The nanobody in this account covers a mostly greasy patch on the FeS cluster biogenesis domain-containing protein from a Parcubacteria group bacterium: one face of a helix, the edge of neighbouring strands, a methionine-rich loop and a loop carrying two adjacent cysteines. Charged residues dot its rim. Every structure and every binding effect described here was computed, and none was measured.

Target sequence: MTFFVADDAFDYIVEARNNAGKQHCDYMRVYIREDVKSCCGPAYGFEFAEYSEPQDYYLPFEKRGVGILRVLIDPKWKDILNNVEIVLVDMPMVPMGKGLKIKNPNVRSKCACGN

Starting nanobody sequence: DVQLVESGGGLVQAGGSLRVSCAASGRTSSIDLVGWFRQAPGKEREFVAAIYLAVGTTYYADSVKGRFTISRDSAKNTVYLQMNSLKPEDTAVYYCAAWRSIPVLDDNGLDSNSYWGQGTQVTVSS

Computed backbone of the complex, before any changes:
Amino acid sequence: MTFFVADDAFDYIVEARNNAGKQHCDYMRVYIREDVKSCCGPAYGFEFAEYSEPQDYYLPFEKRGVGILRVLIDPKWKDILNNVEIVLVDMPMVPMGKGLKIKNPNVRSKCACGN
Amino acid sequence: DVQLVESGGGLVQAGGSLRVSCAASGRTSSIDLVGWFRQAPGKEREFVAAIYLAVGTTYYADSVKGRFTISRDSAKNTVYLQMNSLKPEDTAVYYCAAWRSIPVLDDNGLDSNSYWGQGTQVTVSS
């Protein structure tokens, strides 16, 4: 299983973990939200986590002088989240004006129901 | 999973003050970031203010800096927006939003990992 984190997205995630007071959380769980219905492909979730499950896919990332991120993915999302890249983007509609975007090569169709 | 309910909206004269609240319920322990947005009739929703709940780091849109203050009461799972020196341009529906960690867009550029309240109307007259 392959997963990518852009260099500036890494820095942003570490800062967000610090601002969330979760420096003790070694893990970042990436998942598909099941509590929402999306007409435009998957709805993604991010959650800082202290613990892993034995069956989790484990993907370590490290940047010297910045920190460590350990991505966890539930096997049921293995195929849909394979080869995903997390990038930092400008998001003027959210706090701080920046956020993450999930670039997912497994999702082809563009949204027809929302402009 | 998480429900957000805004309250405290109303009618106020220009130069006045108003405080709106956002109460969270459900699985709130992993909510890390809460913010306020607003939408005036015929305009796009815009960012107002946000706070990281644990550390207390705050963010403000330029249009509200020095007039609005975001704060939280962790014991009540509630975030407040104190709005002072109100102007007619502040008239809008004010929405509360929350994230478990970080704002995320999907492949189509749509907000993917947020929770939203129903909104509360703020009207600033004259």
């Amino acid at each position: 299983m392959t997963f990518f984190v852009a260099d500036d997205a890494f820095d942003y995630i570490v800062e967000a973990r610090n601002n969330a007071g979760k420096q003790h959380c070694d893990y970042m769980r990436v998942y598909i939200r099941e509590d929402v219905k999306s007409c435009c492909g998957p709805a993604y979730g991010f959650e800082f986590a202290e613990y892993s499950e034995p069956q989790d896919y484990y993907l370590p990332f490290e940047k010297r002088g910045v920190g460590i991120l350990r991505v966890l993915i539930d096997p049921k999302w293995k195929d849909i989240l394979n080869n995903v890249e997390i990038v930092l983007v400008d998001m003027p509609m959210v706090p701080m004006g920046k956020g993450l975007k999930i670039k997912n090569p497994n999702v082809r169709s563009k949204c027809a129901c929302g402009n | 999973d998480v429900q957000l309910v805004e309250s405290g909206g109303g009618l106020v004269q220009a130069g006045g003050s108003l405080r709106v609240s956002c109460a969270a319920s459900g699985r709130t322990s992993s909510i890390d970031l809460v913010g306020w947005f607003r939408q005036a009739p015929g305009k796009e929703r815009e960012f107002v203010a946000a706070i990281y709940l644990a550390v207390g780091t705050t963010y403000y849109a330029d249009s509200v800096k020095g007039r609005f203050t975001i704060s939280r009461d962790s014991a009540k799972n509630t975030v407040y927006l104190q709005m002072n020196s109100l102007k007619p341009e502040d008239t809008a529906v004010y929405y509360c939003a929350a994230w478990r960690s970080i704002p995320v867009l999907d492949d189509n550029g749509l907000d993917s990992n947020s929770y939203w309240g129903q909104g509360t109307q703020v009207t600033v007259s004259s």

Both chains are numbered sequentially from their first residue, so the nanobody numbers are not those of a standard antibody scheme.

In the starting model, the long CDR3 did most of the work. Its Ile102 lay against target Tyr12, Ile13, Ala16, Phe48 and Leu100, while Pro103 and Leu105 paired backbone to backbone with target Leu100. CDR2 reached the helix around target Asn19 and Ala20, and CDR1 placed Arg27 and Asp32 near target Glu47 and Lys22.

The first trial combined two CDR3 replacements, Arg100 to Ser and Ser112 to Gly. Arg100 had only grazed target Tyr31, Phe46 and Glu47. Ser112 hydrogen-bonded through its backbone to target Arg33 and through its side chain to the backbone of target Tyr44. Computed binding hardly moved, and the starting design remained the current lead. Ser100 made no lasting contact, and Gly112 kept only the backbone bond to Arg33, as expected of a residue without a side chain. The pair's neutral result cannot be divided between them.

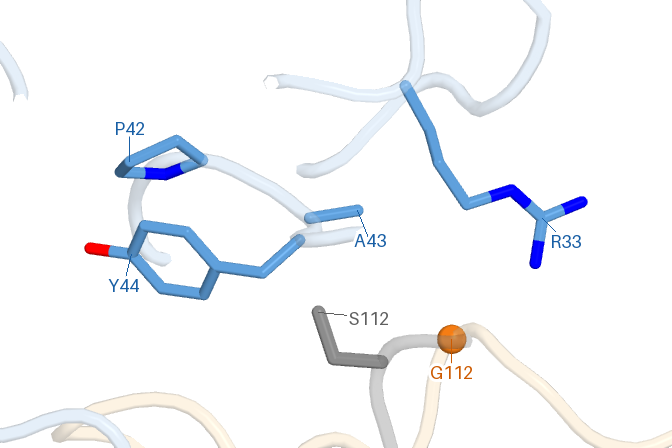
Binder Ser112 (gray) to Gly (orange), beside target Arg33, Pro42, Ala43 and Tyr44 (blue). Dashes in these pictures mark polar contacts in a single prediction; the text follows the consensus of the predictions, so the two can differ.

The next trial was a single CDR1 replacement, Arg27 to Asp, at a position where the arginine formed a salt bridge with target Glu47. Computed binding was again about level, so the lead stood. Asp27, now carrying the same charge as Glu47, touched nothing steadily. In the new model binder Arg100 formed a salt bridge with Glu47 instead, which may have offset the loss.

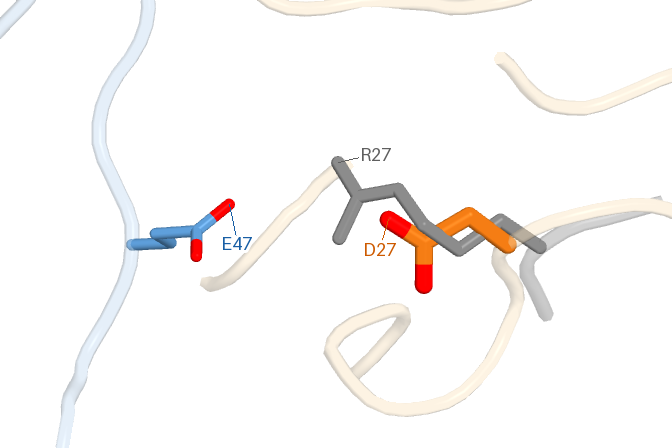
Binder Arg27 to Asp, shown with target Glu47.

Tyr52 to Trp in CDR2 was then tried together with Asp106 to Asn in CDR3. Tyr52 had rested on target Asn19, and Asp106 on target Tyr44. The double mutant was predicted to bind better than the starting design and became the current lead. Trp52 spread over target Ala16, Asn19, Ala20 and Met96, while Asn106 kept Tyr44 and added side-chain hydrogen bonds to the backbone of target Cys40 and Pro42. A larger aromatic surface on the helix probably helped, but this trial alone could not separate it from the asparagine.

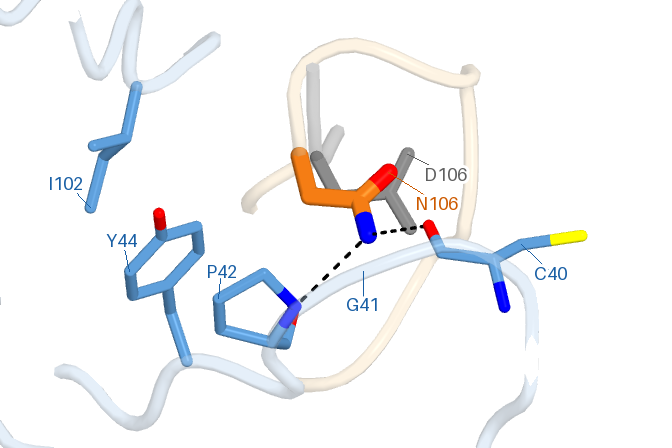
Binder Asp106 to Asn, near target Cys40, Gly41, Pro42, Tyr44 and Ile102.

Two replacements followed on that lead: Ala54 to Met in CDR2 and Ser112 to Asp in CDR3. Ala54 sat on target Ala20; Ser112 touched target Ala43 and held its hydrogen bonds to Arg33 and Tyr44. Computed binding went down, and the lead was kept. Met54 reached target Gly21 as well as Ala20, and Asp112 retained the old bonds while also touching the Tyr44 side chain. Since both new residues gained contact, the contacts do not explain the loss, nor do they say which replacement was responsible.

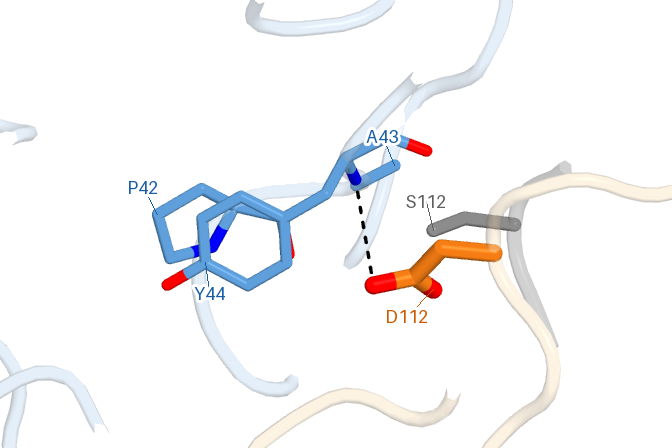
Binder Ser112 to Asp, with target Pro42, Ala43 and Tyr44.

Asn108 to Glu tested the CDR3 tip beside the cysteine loop. The asparagine had touched target Cys40 and Cys111 and hydrogen-bonded to the Cys40 backbone. This replacement left computed binding essentially unchanged, and the lead stayed in place. Glu108 still lay against Cys40 and now met target Lys110, but the hydrogen bond was gone. Proximity to a positive lysine may have made up for it.

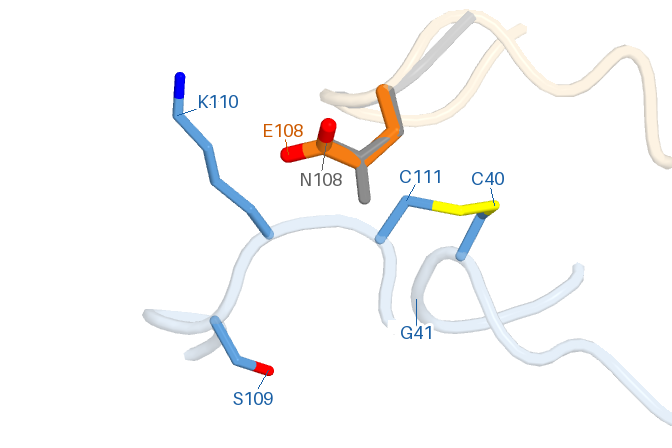
Binder Asn108 to Glu, near target Cys40, Gly41, Ser109, Lys110 and Cys111.

Tyr59 to Pro in CDR2 and Asn106 to Thr in CDR3 came as a pair. Tyr59 covered target Pro95 and Met96; Asn106 made the hydrogen bonds to the Cys40 and Pro42 backbone described above. The pair was predicted to bind far worse, so neither replacement was carried forward. Pro59 only brushed Pro95, and Thr106 kept Tyr44 but lost both hydrogen bonds. Losing an aromatic ring and a polar amide together plausibly hurt, though the shares of blame are unknown.

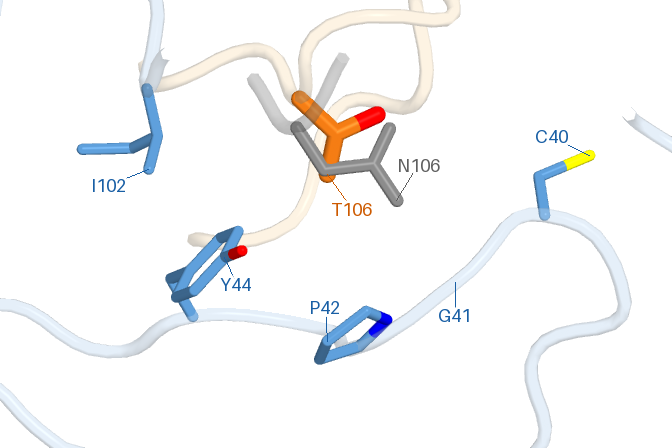
Binder Asn106 to Thr, near target Cys40, Gly41, Pro42, Tyr44 and Ile102.

Attention then moved to the centre of CDR3, with Ser101 to Glu and Ile102 to Leu. Ser101 had lain against target Phe46 and Phe48, and Ile102 against target Tyr12, Phe46 and Leu100. Computed binding went up, and this version became the current lead. Glu101 formed a salt bridge with target Lys22, while Leu102 touched Ile13, Ala16, Phe46, Phe48 and Leu100. The new charge pairing and the broader greasy contact could each have contributed; the trial did not isolate either.

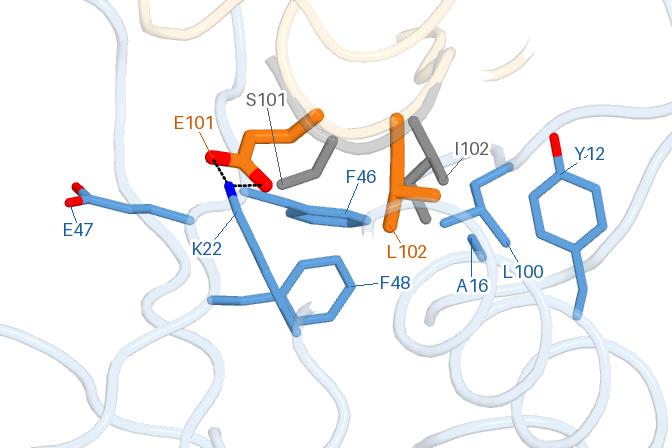
Binder Ser101 to Glu and Ile102 to Leu, among target Tyr12, Ala16, Lys22, Phe46, Glu47, Phe48 and Leu100.

At position 59, Tyr to Trp was now tried alone. The tyrosine's steady contact in this lead was target Met96. The tryptophan version was predicted to bind worse, and Tyr59 was retained. Trp59 still touched Met96, but contacts elsewhere slipped, including binder Thr57 on target Asn19. The larger ring may simply fit less well here.

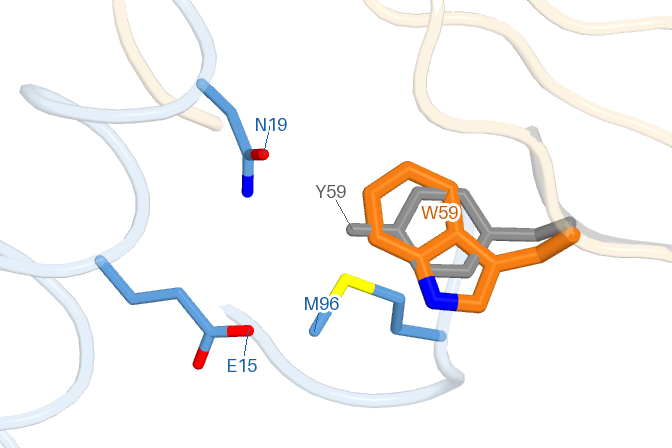
Binder Tyr59 to Trp, near target Glu15, Asn19 and Met96.

Asp111 to Phe put an aromatic ring late in CDR3, where the aspartate had made only glancing contact with target Met91 and Val94. Computed binding fell, leaving the lead as it was. Phe111 did settle on both Met91 and Val94, while binder Trp116 lost its contact with target Met93. The added greasy contact did not pay off, and the contact pattern gives no clear reason.

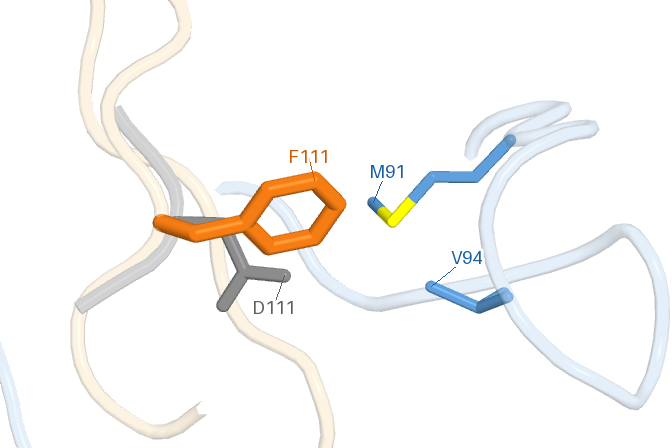
Binder Asp111 to Phe, with target Met91 and Val94.

The following replacement was Glu101 to Met, at the residue that formed the salt bridge with target Lys22 and lay along Phe46 and Glu47. Giving up that salt bridge, the design was nonetheless predicted to bind better, and it became the current lead. Met101 reached target Ile13, Met28, Phe46 and Phe48. A long, uncharged side chain probably suits this greasy pocket better than a charged one of similar length.

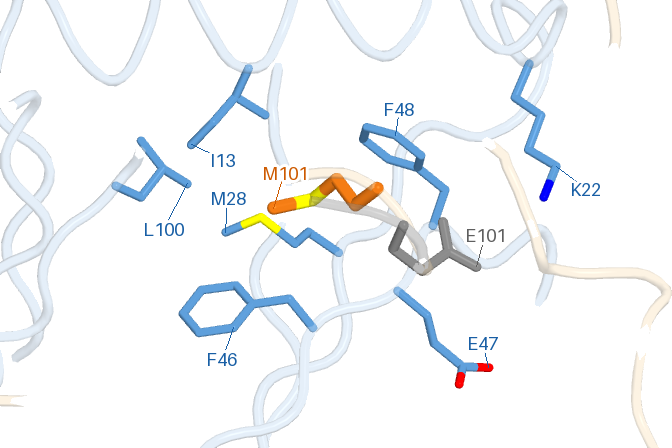
Binder Glu101 to Met, among target Ile13, Lys22, Met28, Phe46, Glu47, Phe48 and Leu100.

Trp52 to Tyr then restored the original CDR2 residue within the improved background. Trp52 was covering target Ala16, Asn19, Ala20 and Met96. Computed binding went down, and the tryptophan stayed. Tyr52 held only Asn19, so the smaller aromatic surface is a likely reason. Here the effect of position 52 stood on its own, without a companion change.

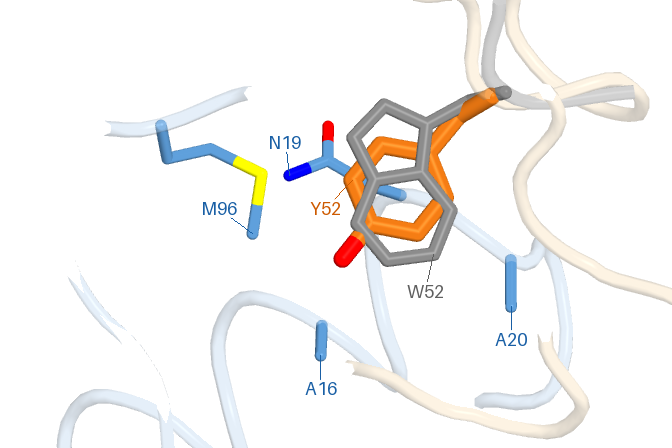
Binder Trp52 to Tyr, with target Ala16, Asn19, Ala20 and Met96.

Trp99 to Leu and Tyr115 to Pro, both in CDR3, were paired next. Trp99 lay on target Pro95, and Tyr115 on target Arg33. The pair was predicted to bind worse, and the lead was unchanged. Leu99 kept Pro95, but Pro115 lost Arg33, and the whole nanobody shifted on the target. Binder Arg100 left Glu47 and came near Arg33, a clash of like charges that may have added to the cost. The two replacements cannot be judged apart.

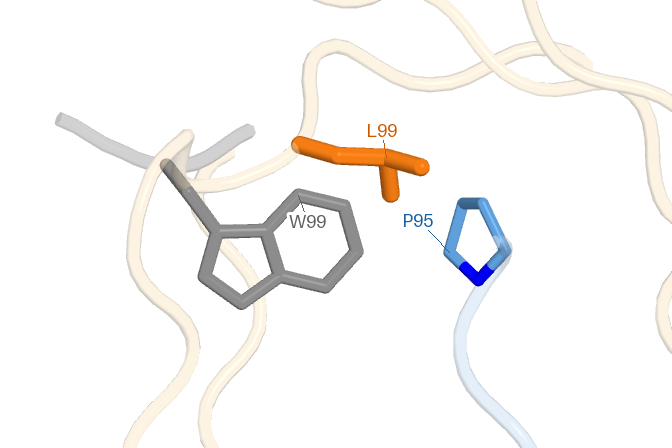
Binder Trp99 to Leu, with target Pro95.

Position 108 was revisited with Asn108 to Asp. In this lead the asparagine touched target Cys40 and Lys110 and hydrogen-bonded to the Cys40 backbone. Computed binding improved, and the aspartate version became the current lead. Asp108 kept its contact with Cys40 and gained a hydrogen bond to target Ser38, though it lost Lys110. That new polar contact is a plausible reason; the longer Glu108 tried earlier had not made it.

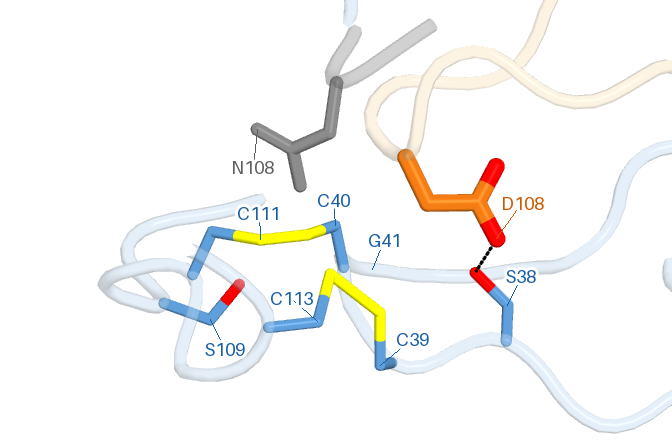
Binder Asn108 to Asp, near target Ser38, Cys39, Cys40, Gly41, Ser109, Cys111 and Cys113.

Met101 to Ile was then combined with Asn113 to Ser. Met101 touched target Ile13, Met28, Phe46, Glu47 and Phe48; Asn113 lay on target Gly45 and Phe46 and hydrogen-bonded to the Phe46 backbone. Computed binding dropped sharply, and the lead held. Ile101 retained only Phe46 and Phe48, and Ser113 barely met Arg33. Both positions lost contact, so the pair alone left the cause open.

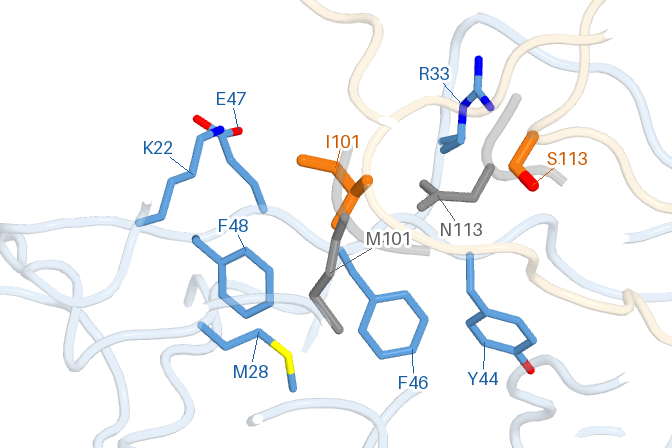
Binder Met101 to Ile and Asn113 to Ser, near target Lys22, Met28, Arg33, Tyr44, Phe46, Glu47 and Phe48.

Met101 to Ile was also tried by itself, from the same lead and the same set of methionine contacts. It too was predicted to bind far worse, so Met101 remained. Ile101 touched only Glu47 and Phe48, and binder Arg27 lost its salt bridge with Glu47. The shorter isoleucine probably cannot fill the space that methionine reaches. This replacement was therefore enough for a large loss without any change at Asn113.

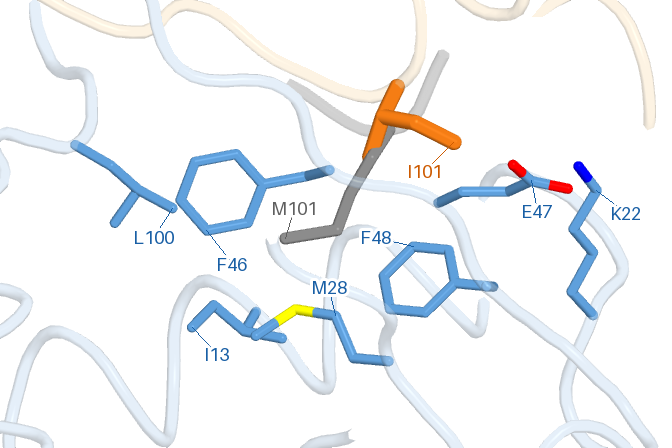
Binder Met101 to Ile, among target Ile13, Lys22, Met28, Phe46, Glu47, Phe48 and Leu100.

Leu105 to Ala and Asn106 to Asp were made together. Leu105 lay on target Val89 and Met91 and paired through its backbone with Leu100; Asn106 hydrogen-bonded to the Pro42 backbone. Computed binding went down, and the lead was kept. Ala105 preserved the backbone pairing but lost Val89, while Asp106 lost its hydrogen bond. Less greasy surface and one fewer polar contact fit the result, without showing which mattered more.

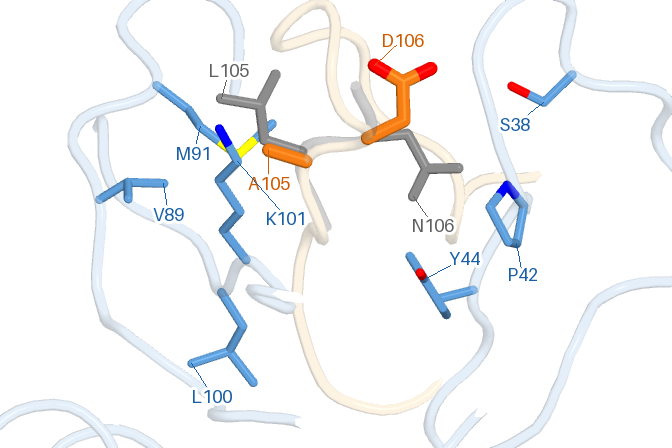
Binder Leu105 to Ala and Asn106 to Asp, near target Ser38, Pro42, Tyr44, Val89, Met91, Leu100 and Lys101.

Val104 to Leu enlarged a CDR3 side chain that rested on target Phe46 and Leu100. The leucine version was predicted to bind far worse, and Val104 stayed. Leu104 gained contact with target Tyr44 and Lys101, yet binder Asp107 lost its salt bridge with Lys101 and Asn113 came away from Gly45 and Phe46. The extra bulk may have disturbed these neighbours.

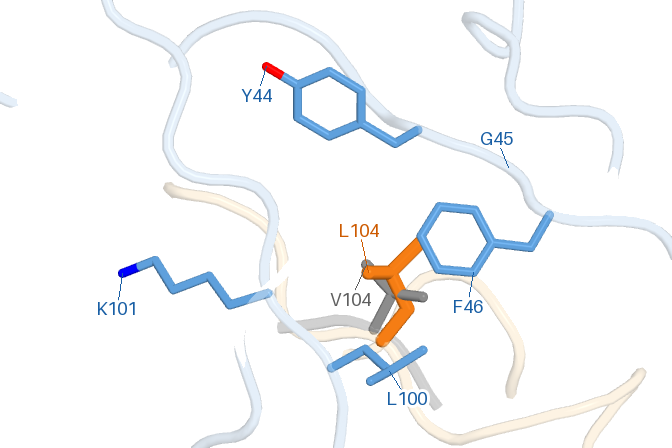
Binder Val104 to Leu, with target Tyr44, Gly45, Phe46, Leu100 and Lys101.

The overall best was thus the design with Trp52, Met101, Leu102, Asn106 and Asp108, predicted to bind far better than the starting nanobody.

Final nanobody sequence: DVQLVESGGGLVQAGGSLRVSCAASGRTSSIDLVGWFRQAPGKEREFVAAIWLAVGTTYYADSVKGRFTISRDSAKNTVYLQMNSLKPEDTAVYYCAAWRMLPVLNDDGLDSNSYWGQGTQVTVSS

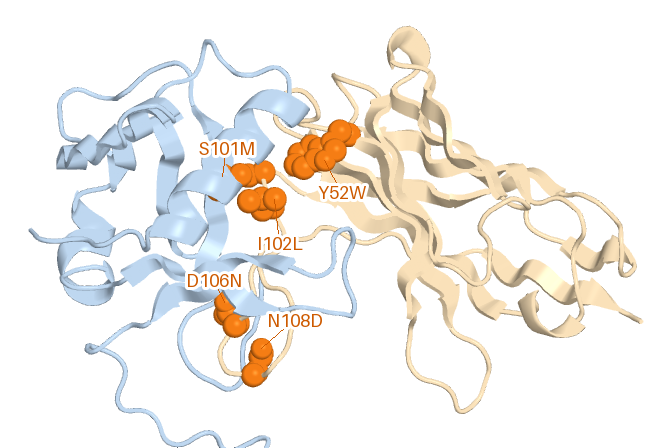
The whole final complex, with the target in pale blue, the binder in pale orange and the side chains that differ from the start as orange spheres.

Taken together, the predictions favor a binder that fills the greasy centre of this target and makes selective polar contacts at its edge. Position 101 calls for a long, flexible, uncharged side chain: methionine outranked both glutamate and isoleucine against target Ile13, Met28, Phe46 and Phe48. Position 52 favors tryptophan over tyrosine across the helix and Met96, whereas position 59 favors tyrosine over tryptophan, so a bigger ring is not always better. Val104 should stay compact. Leucine at 102 belongs to a favorable pair, but its own share is untested.

Near the cysteine loop, aspartate at 108 is favored over asparagine, with a hydrogen bond to Ser38; glutamate there gave no gain over asparagine. Asparagine at 106 appears useful for reaching the loop's backbone, but every test of it included a second replacement. The same caution covers keeping Leu105, Trp99 and Tyr115. What to avoid is bulk or grease added merely to gain contacts: Phe111 and Leu104 both touched more of the target locally and were still predicted to bind worse.